Student: The target is a winged helix-turn-helix domain-containing protein from Sphingomonas: MSTSDFAPDNDHDDSPAMLRYGDLLMDPTRFKAWRNGRTILLSALQVQLLTLMMARPTHVFSREELEQTLWQGRTLEMANLRTCFRRLRHALNAPGESELICNVRQQGYALSAAESAL

The starting minibinder is: HHHEGLSEEEEEEEDEYNRVQLFELILGIMQLLKKFKQYGIKLKTRDEILAYAKSIHKKLKSMSAKEVKEYIPELQKMFENLVAIFEAGLAAQ

Tutor: All structures and binding effects here are computed predictions, not laboratory measurements.

Student: What does the first candidate, binder Phe23 to His, mean for binding?

Tutor: Predicted binding falls. Both rings lie against target Leu76, and binder Val20 gains contact with target Asn80. Polar histidine is probably a poorer partner for leucine.

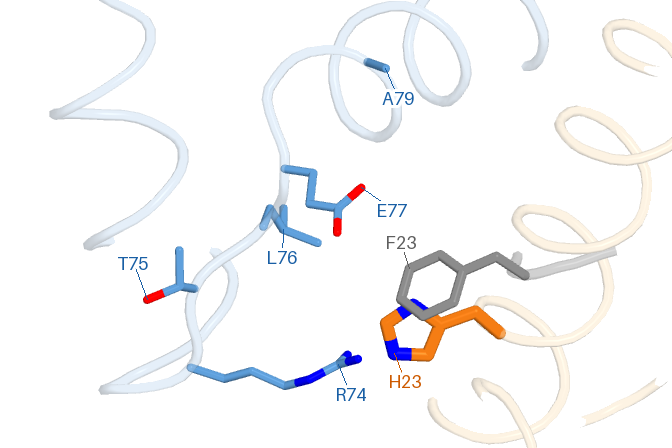
Phe23 to His near target Leu76, with the old side chain gray, the new one orange and target residues blue. Throughout, dashed lines are the polar contacts of just the one model drawn; the text goes by what most predictions agree on, which may be fewer bonds.

Student: Phe36 to Ile would impair recognition. True?

Tutor: Not true; predicted recognition stays steady. Neither residue, in the binder's first helix, keeps contact with the target.

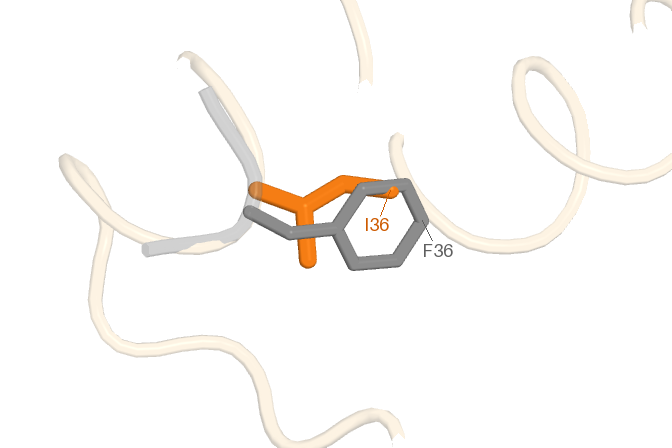
Phe36 to Ile, with the old binder overlaid on the new pose.

Student: Does Ala84 to Pro reduce binding?

Tutor: Yes, in the prediction. Neither residue holds the target, but neighboring binder Val83 loses target Leu41. Proline lacks a backbone hydrogen-bond donor and may distort this third helix.

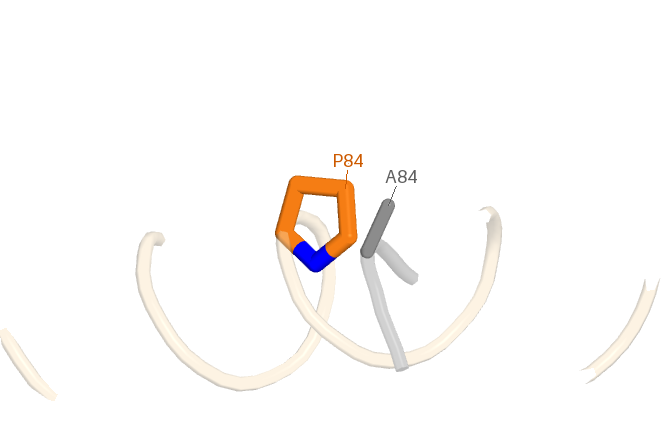
Ala84 to Pro, with no target residue close enough to draw.

Student: How does Leu32 to Val alter the interaction?

Tutor: The modelled interaction is enhanced, and this becomes the working design. Both side chains rest on target Phe31, so the contacts leave the gain unexplained; the smaller one may fit more comfortably.

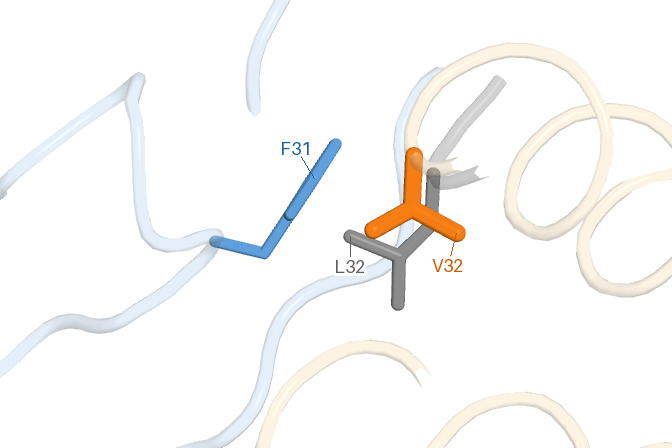
Leu32 to Val beside target Phe31.

Student: What follows from Val32 to Lys?

Tutor: Predicted binding drops sharply, with no reliable bound arrangement. A long, charged side chain probably suits the spot against target Phe31 much less than compact, nonpolar valine.

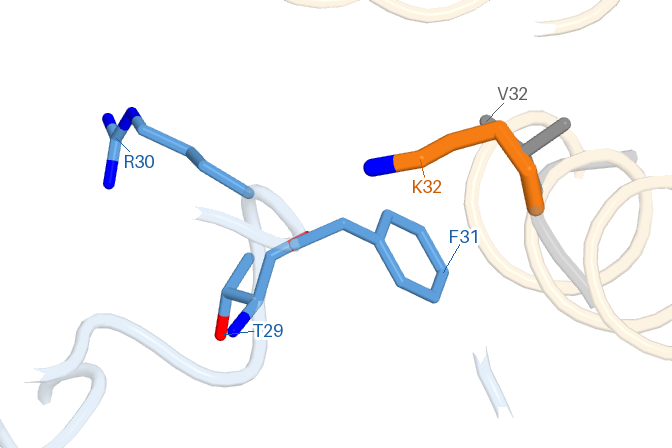
Val32 to Lys, overlaid on the earlier pose near target Thr29, Arg30 and Phe31.

Student: Would Arg19 to Val, Gln21 to Lys and Gln31 to Phe together impair recognition?

Tutor: Yes, severely, by prediction. Binder residue 19 nearly loses target Met78, and Lys21 replaces a hydrogen bond to target Arg87 with a nearby like charge. The binder's new Phe31 still meets target Phe31 and Ala44, while binder Leu90 loses target Arg30. Repulsion is plausible, but no substitution can be blamed alone.

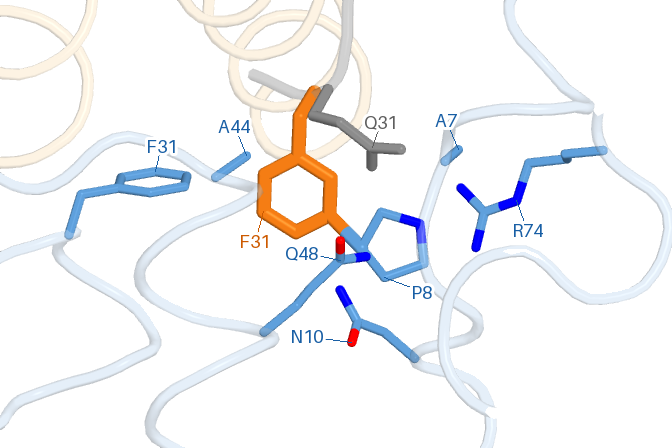
Gln31 to Phe near target Phe31, Ala44 and Gln48.

Student: Does Glu24 to Thr reduce binding?

Tutor: Yes, predicted binding falls steeply, and the binder has no dependable placement. The glutamate lies against target Ser43 and Leu45 and forms a salt bridge with Arg87. Threonine presumably lacks both the reach and the charge needed.

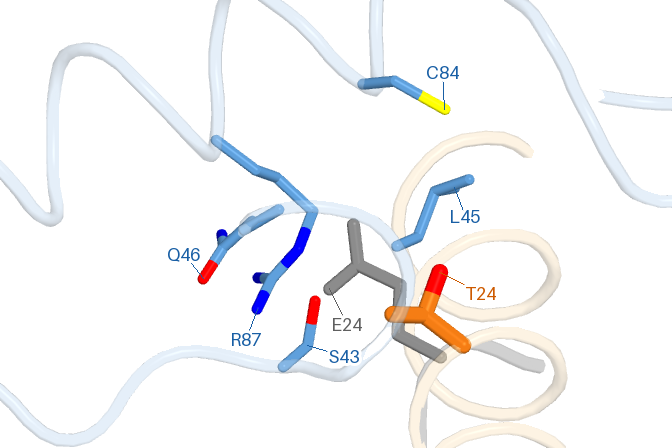
Glu24 to Thr, overlaid on the earlier pose near target Ser43, Leu45 and Arg87.

Student: How does Leu60 to Ile affect the interaction?

Tutor: The computed interaction is essentially unaltered. This second-helix position loses its contact with target Met78, which appears dispensable.

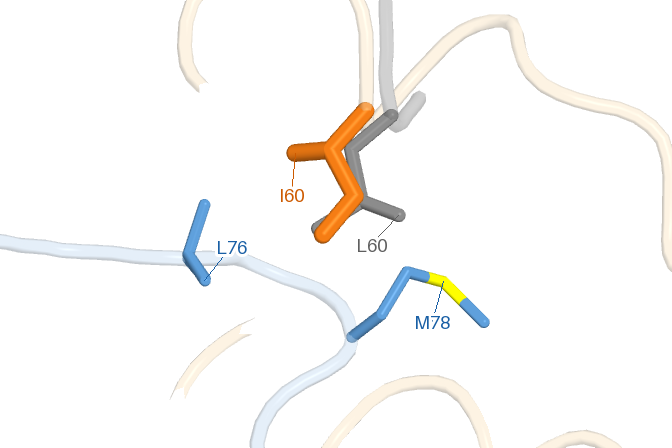
Leu60 to Ile near target Leu76 and Met78.

Student: What is the consequence of Tyr52 to His?

Tutor: Predicted binding is about the same. Neither ring, also on the second helix, engages the target consistently.

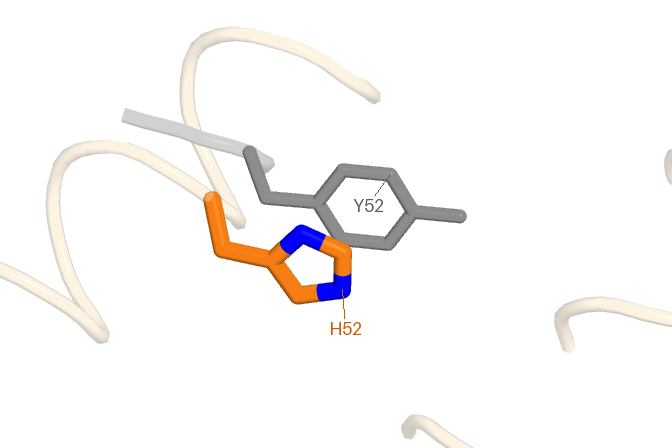
Tyr52 to His, with no target residue close enough to draw.

Student: Phe79 to Tyr would impair recognition. True?

Tutor: Not true; predicted recognition improves, so tyrosine joins the working design. This third-helix ring keeps target Phe31 and Leu41, adds Leu42 and Ser43, and hydrogen-bonds to the Leu42 backbone. The hydroxyl seems to add a polar link without sacrificing aromatic packing.

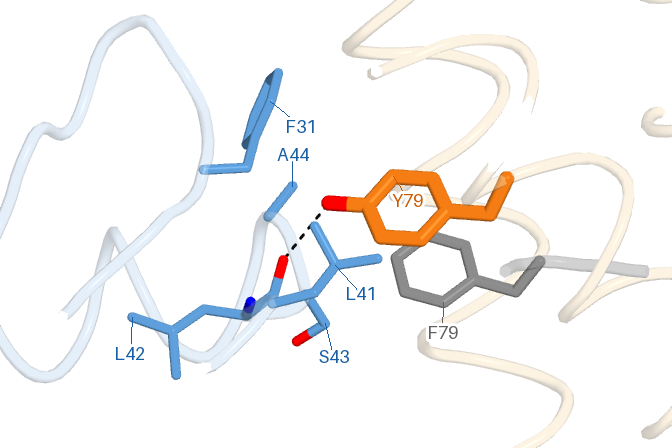
Phe79 to Tyr beside target Phe31, Leu41, Leu42 and Ser43.

Student: Does Phe23 to Leu reduce binding?

Tutor: No, modelled binding holds. Leucine keeps target Leu76 and adds Ala79, while binder Glu24 loses target Leu45. Considering histidine's result, nonpolar character seems to matter more here than a ring.

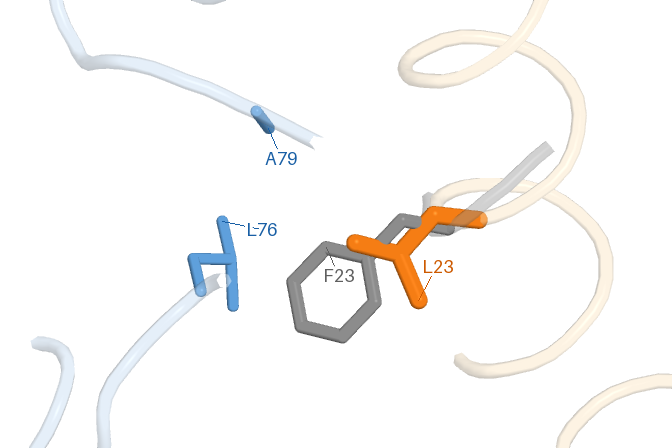
Phe23 to Leu beside target Leu76 and Ala79.

Student: How does Val83 to Leu change the interaction?

Tutor: The predicted interaction is greatly diminished. Leucine keeps target Leu41 and even reaches Phe31, so no lost contact explains it. The longer side chain may crowd the site or suit the binder's own packing poorly.

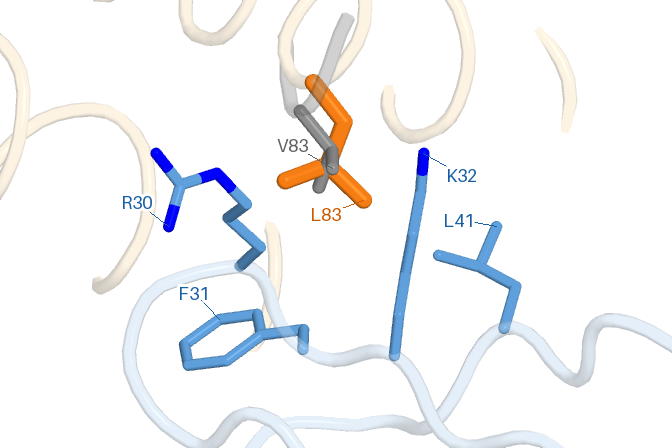
Val83 to Leu near target Phe31 and Leu41.

Student: What does Gln21 to Val do to binding?

Tutor: Predicted binding is reduced. Valine touches target Arg87 but cannot keep glutamine's hydrogen bond. Binder Tyr17 leaves target His90 and hydrogen-bonds to Arg87 instead, while binder Val20 loses Arg87. That arginine seems to prefer a polar partner at 21.

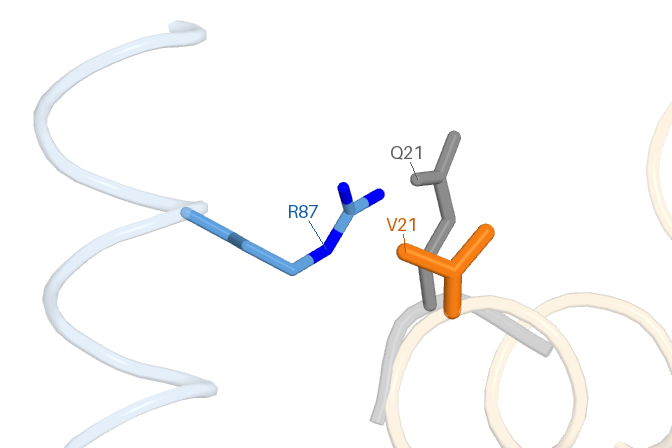
Gln21 to Val beside target Arg87.

Student: Would Gln21 to Glu impair recognition?

Tutor: No, computed recognition stays steady. A salt bridge replaces the hydrogen bond to target Arg87, and binder Tyr17 loses packing against target His90. With binder Glu24 already pairing with that arginine, another negative charge may add little.

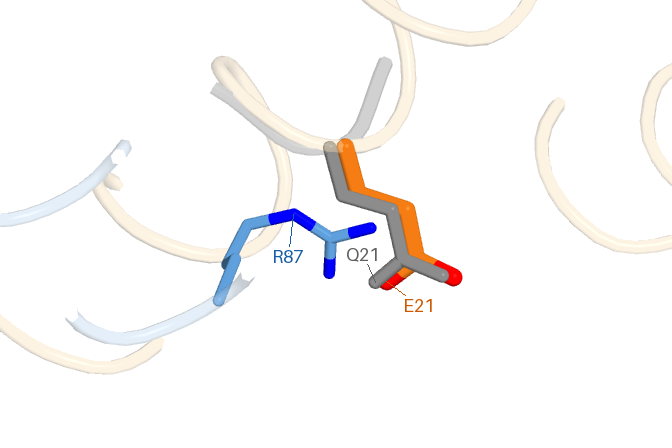
Gln21 to Glu beside target Arg87.

Student: Does Gln21 to His reduce binding?

Tutor: No, it is expected to hold. Histidine preserves both the packing and the hydrogen bond with target Arg87, consistent with a polar preference. The working design keeps glutamine.

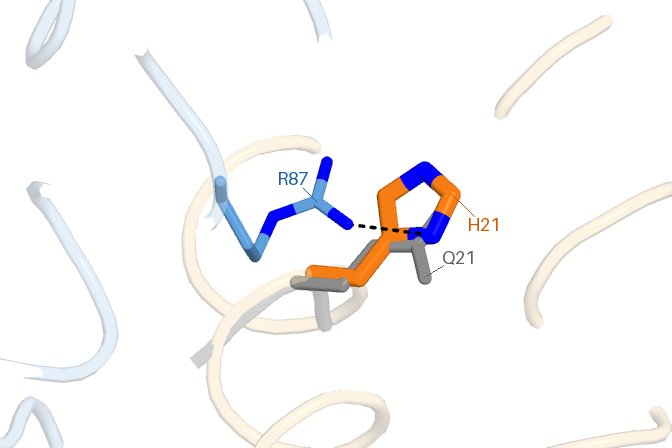
Gln21 to His beside target Arg87.

Student: How does Lys35 to Leu alter the interaction?

Tutor: The modelled interaction is diminished. Lysine spans target Thr29 and Phe31, whereas leucine meets only Phe31; binder Phe86 loses Thr29 too. Lysine's reach probably helps cover this target loop.

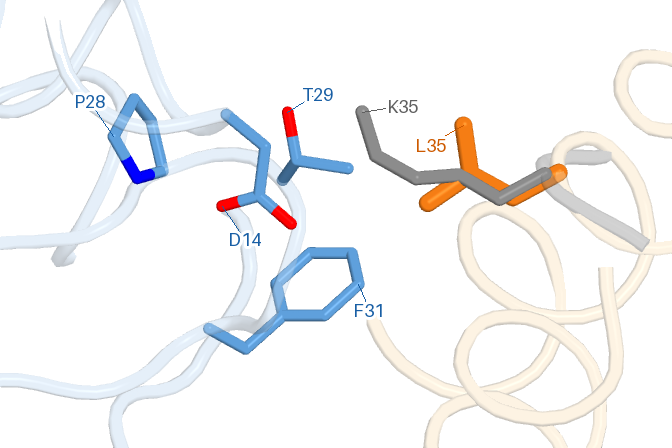
Lys35 to Leu near target Thr29 and Phe31.

Student: What follows from combining Tyr17 to Trp, Gly28 to Ser and Gln76 to Met?

Tutor: Predicted binding is enhanced, and all three enter the working design. Binder Trp17 keeps target Arg86, Arg87 and His90, but gives up Thr83 and the hydrogen bond to His90. Where glycine only grazes target Ala44, binder Ser28 hydrogen-bonds to its backbone. Binder residue 76 loses a marginal contact with target Leu41, and binder Tyr79 loses target Ser43. The broader ring or the new hydrogen bond could help, but their effects cannot be separated.

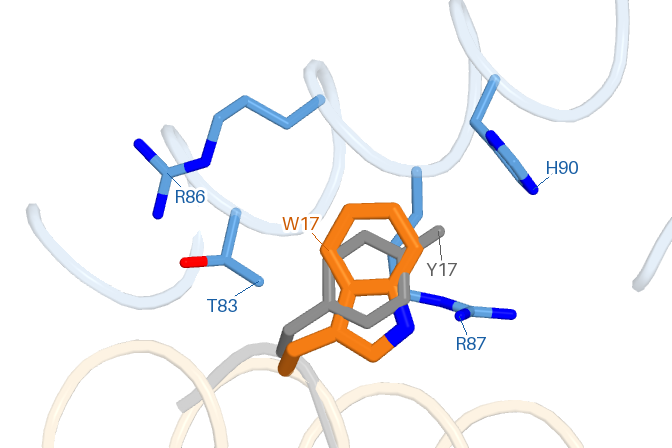
Tyr17 to Trp near target Thr83, Arg86, Arg87 and His90.

Student: Val20 to Met, Gln21 to His and Tyr79 to Phe together would impair recognition. True?

Tutor: Not true; predicted recognition stays steady. Binder Met20 retains target Asn80, Thr83, Cys84 and Arg87, and residue 21 still leans on Arg87. Binder Phe79 keeps target Phe31 and Leu41 but loses the Leu42 hydrogen bond, and binder Glu16 loses target Thr83. Opposing effects may cancel, or the hydroxyl may matter less here. None is carried forward.

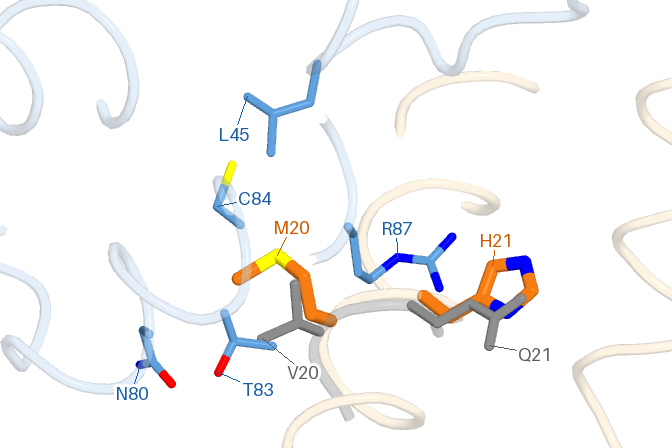
Val20 to Met and Gln21 to His near target Asn80, Thr83, Cys84 and Arg87.

Student: Which design is best overall?

Tutor: The one carrying Leu32 to Val, Phe79 to Tyr, Tyr17 to Trp, Gly28 to Ser and Gln76 to Met. Its interface is confidently modelled, and its predicted binding is far better than at the start.

Its sequence is: HHHEGLSEEEEEEEDEWNRVQLFELILSIMQVLKKFKQYGIKLKTRDEILAYAKSIHKKLKSMSAKEVKEYIPELMKMYENLVAIFEAGLAAQ

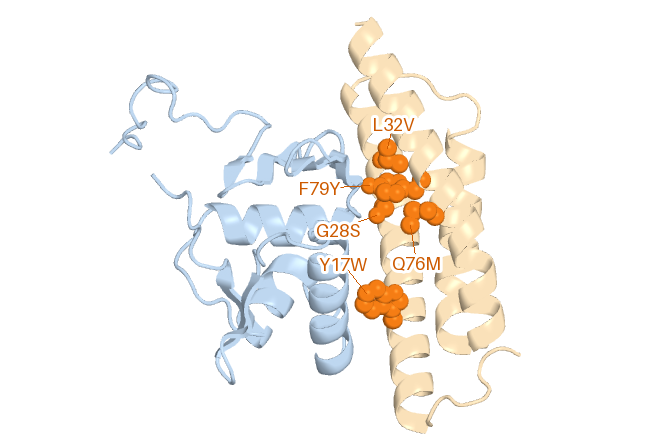
The final complex, with the target pale blue, the binder pale orange and side chains differing from the start as orange spheres.

Student: What does this target want from a binder?

Tutor: The predictions favor covering two patches with the binder's first and third helices. Around target Arg87, they favor Glu24 for its salt bridge and a polar partner at binder position 21: glutamine, glutamate or histidine. Nearby, the best design has an aromatic residue at 17 and a nonpolar one at 20, and position 23 does best with phenylalanine or leucine.

Around target Thr29, Phe31 and Leu41, they favor compact valines at binder positions 32 and 83, long Lys35 and an aromatic ring at 79. Binder Tyr79 and Ser28 offer hydrogen bonds to the target backbone, though serine's benefit is never isolated.

They argue against histidine at binder position 23, threonine at 24, lysine at 32, valine at 21, leucine at 35 or 83, proline at 84, and possibly a positive charge facing target Arg87.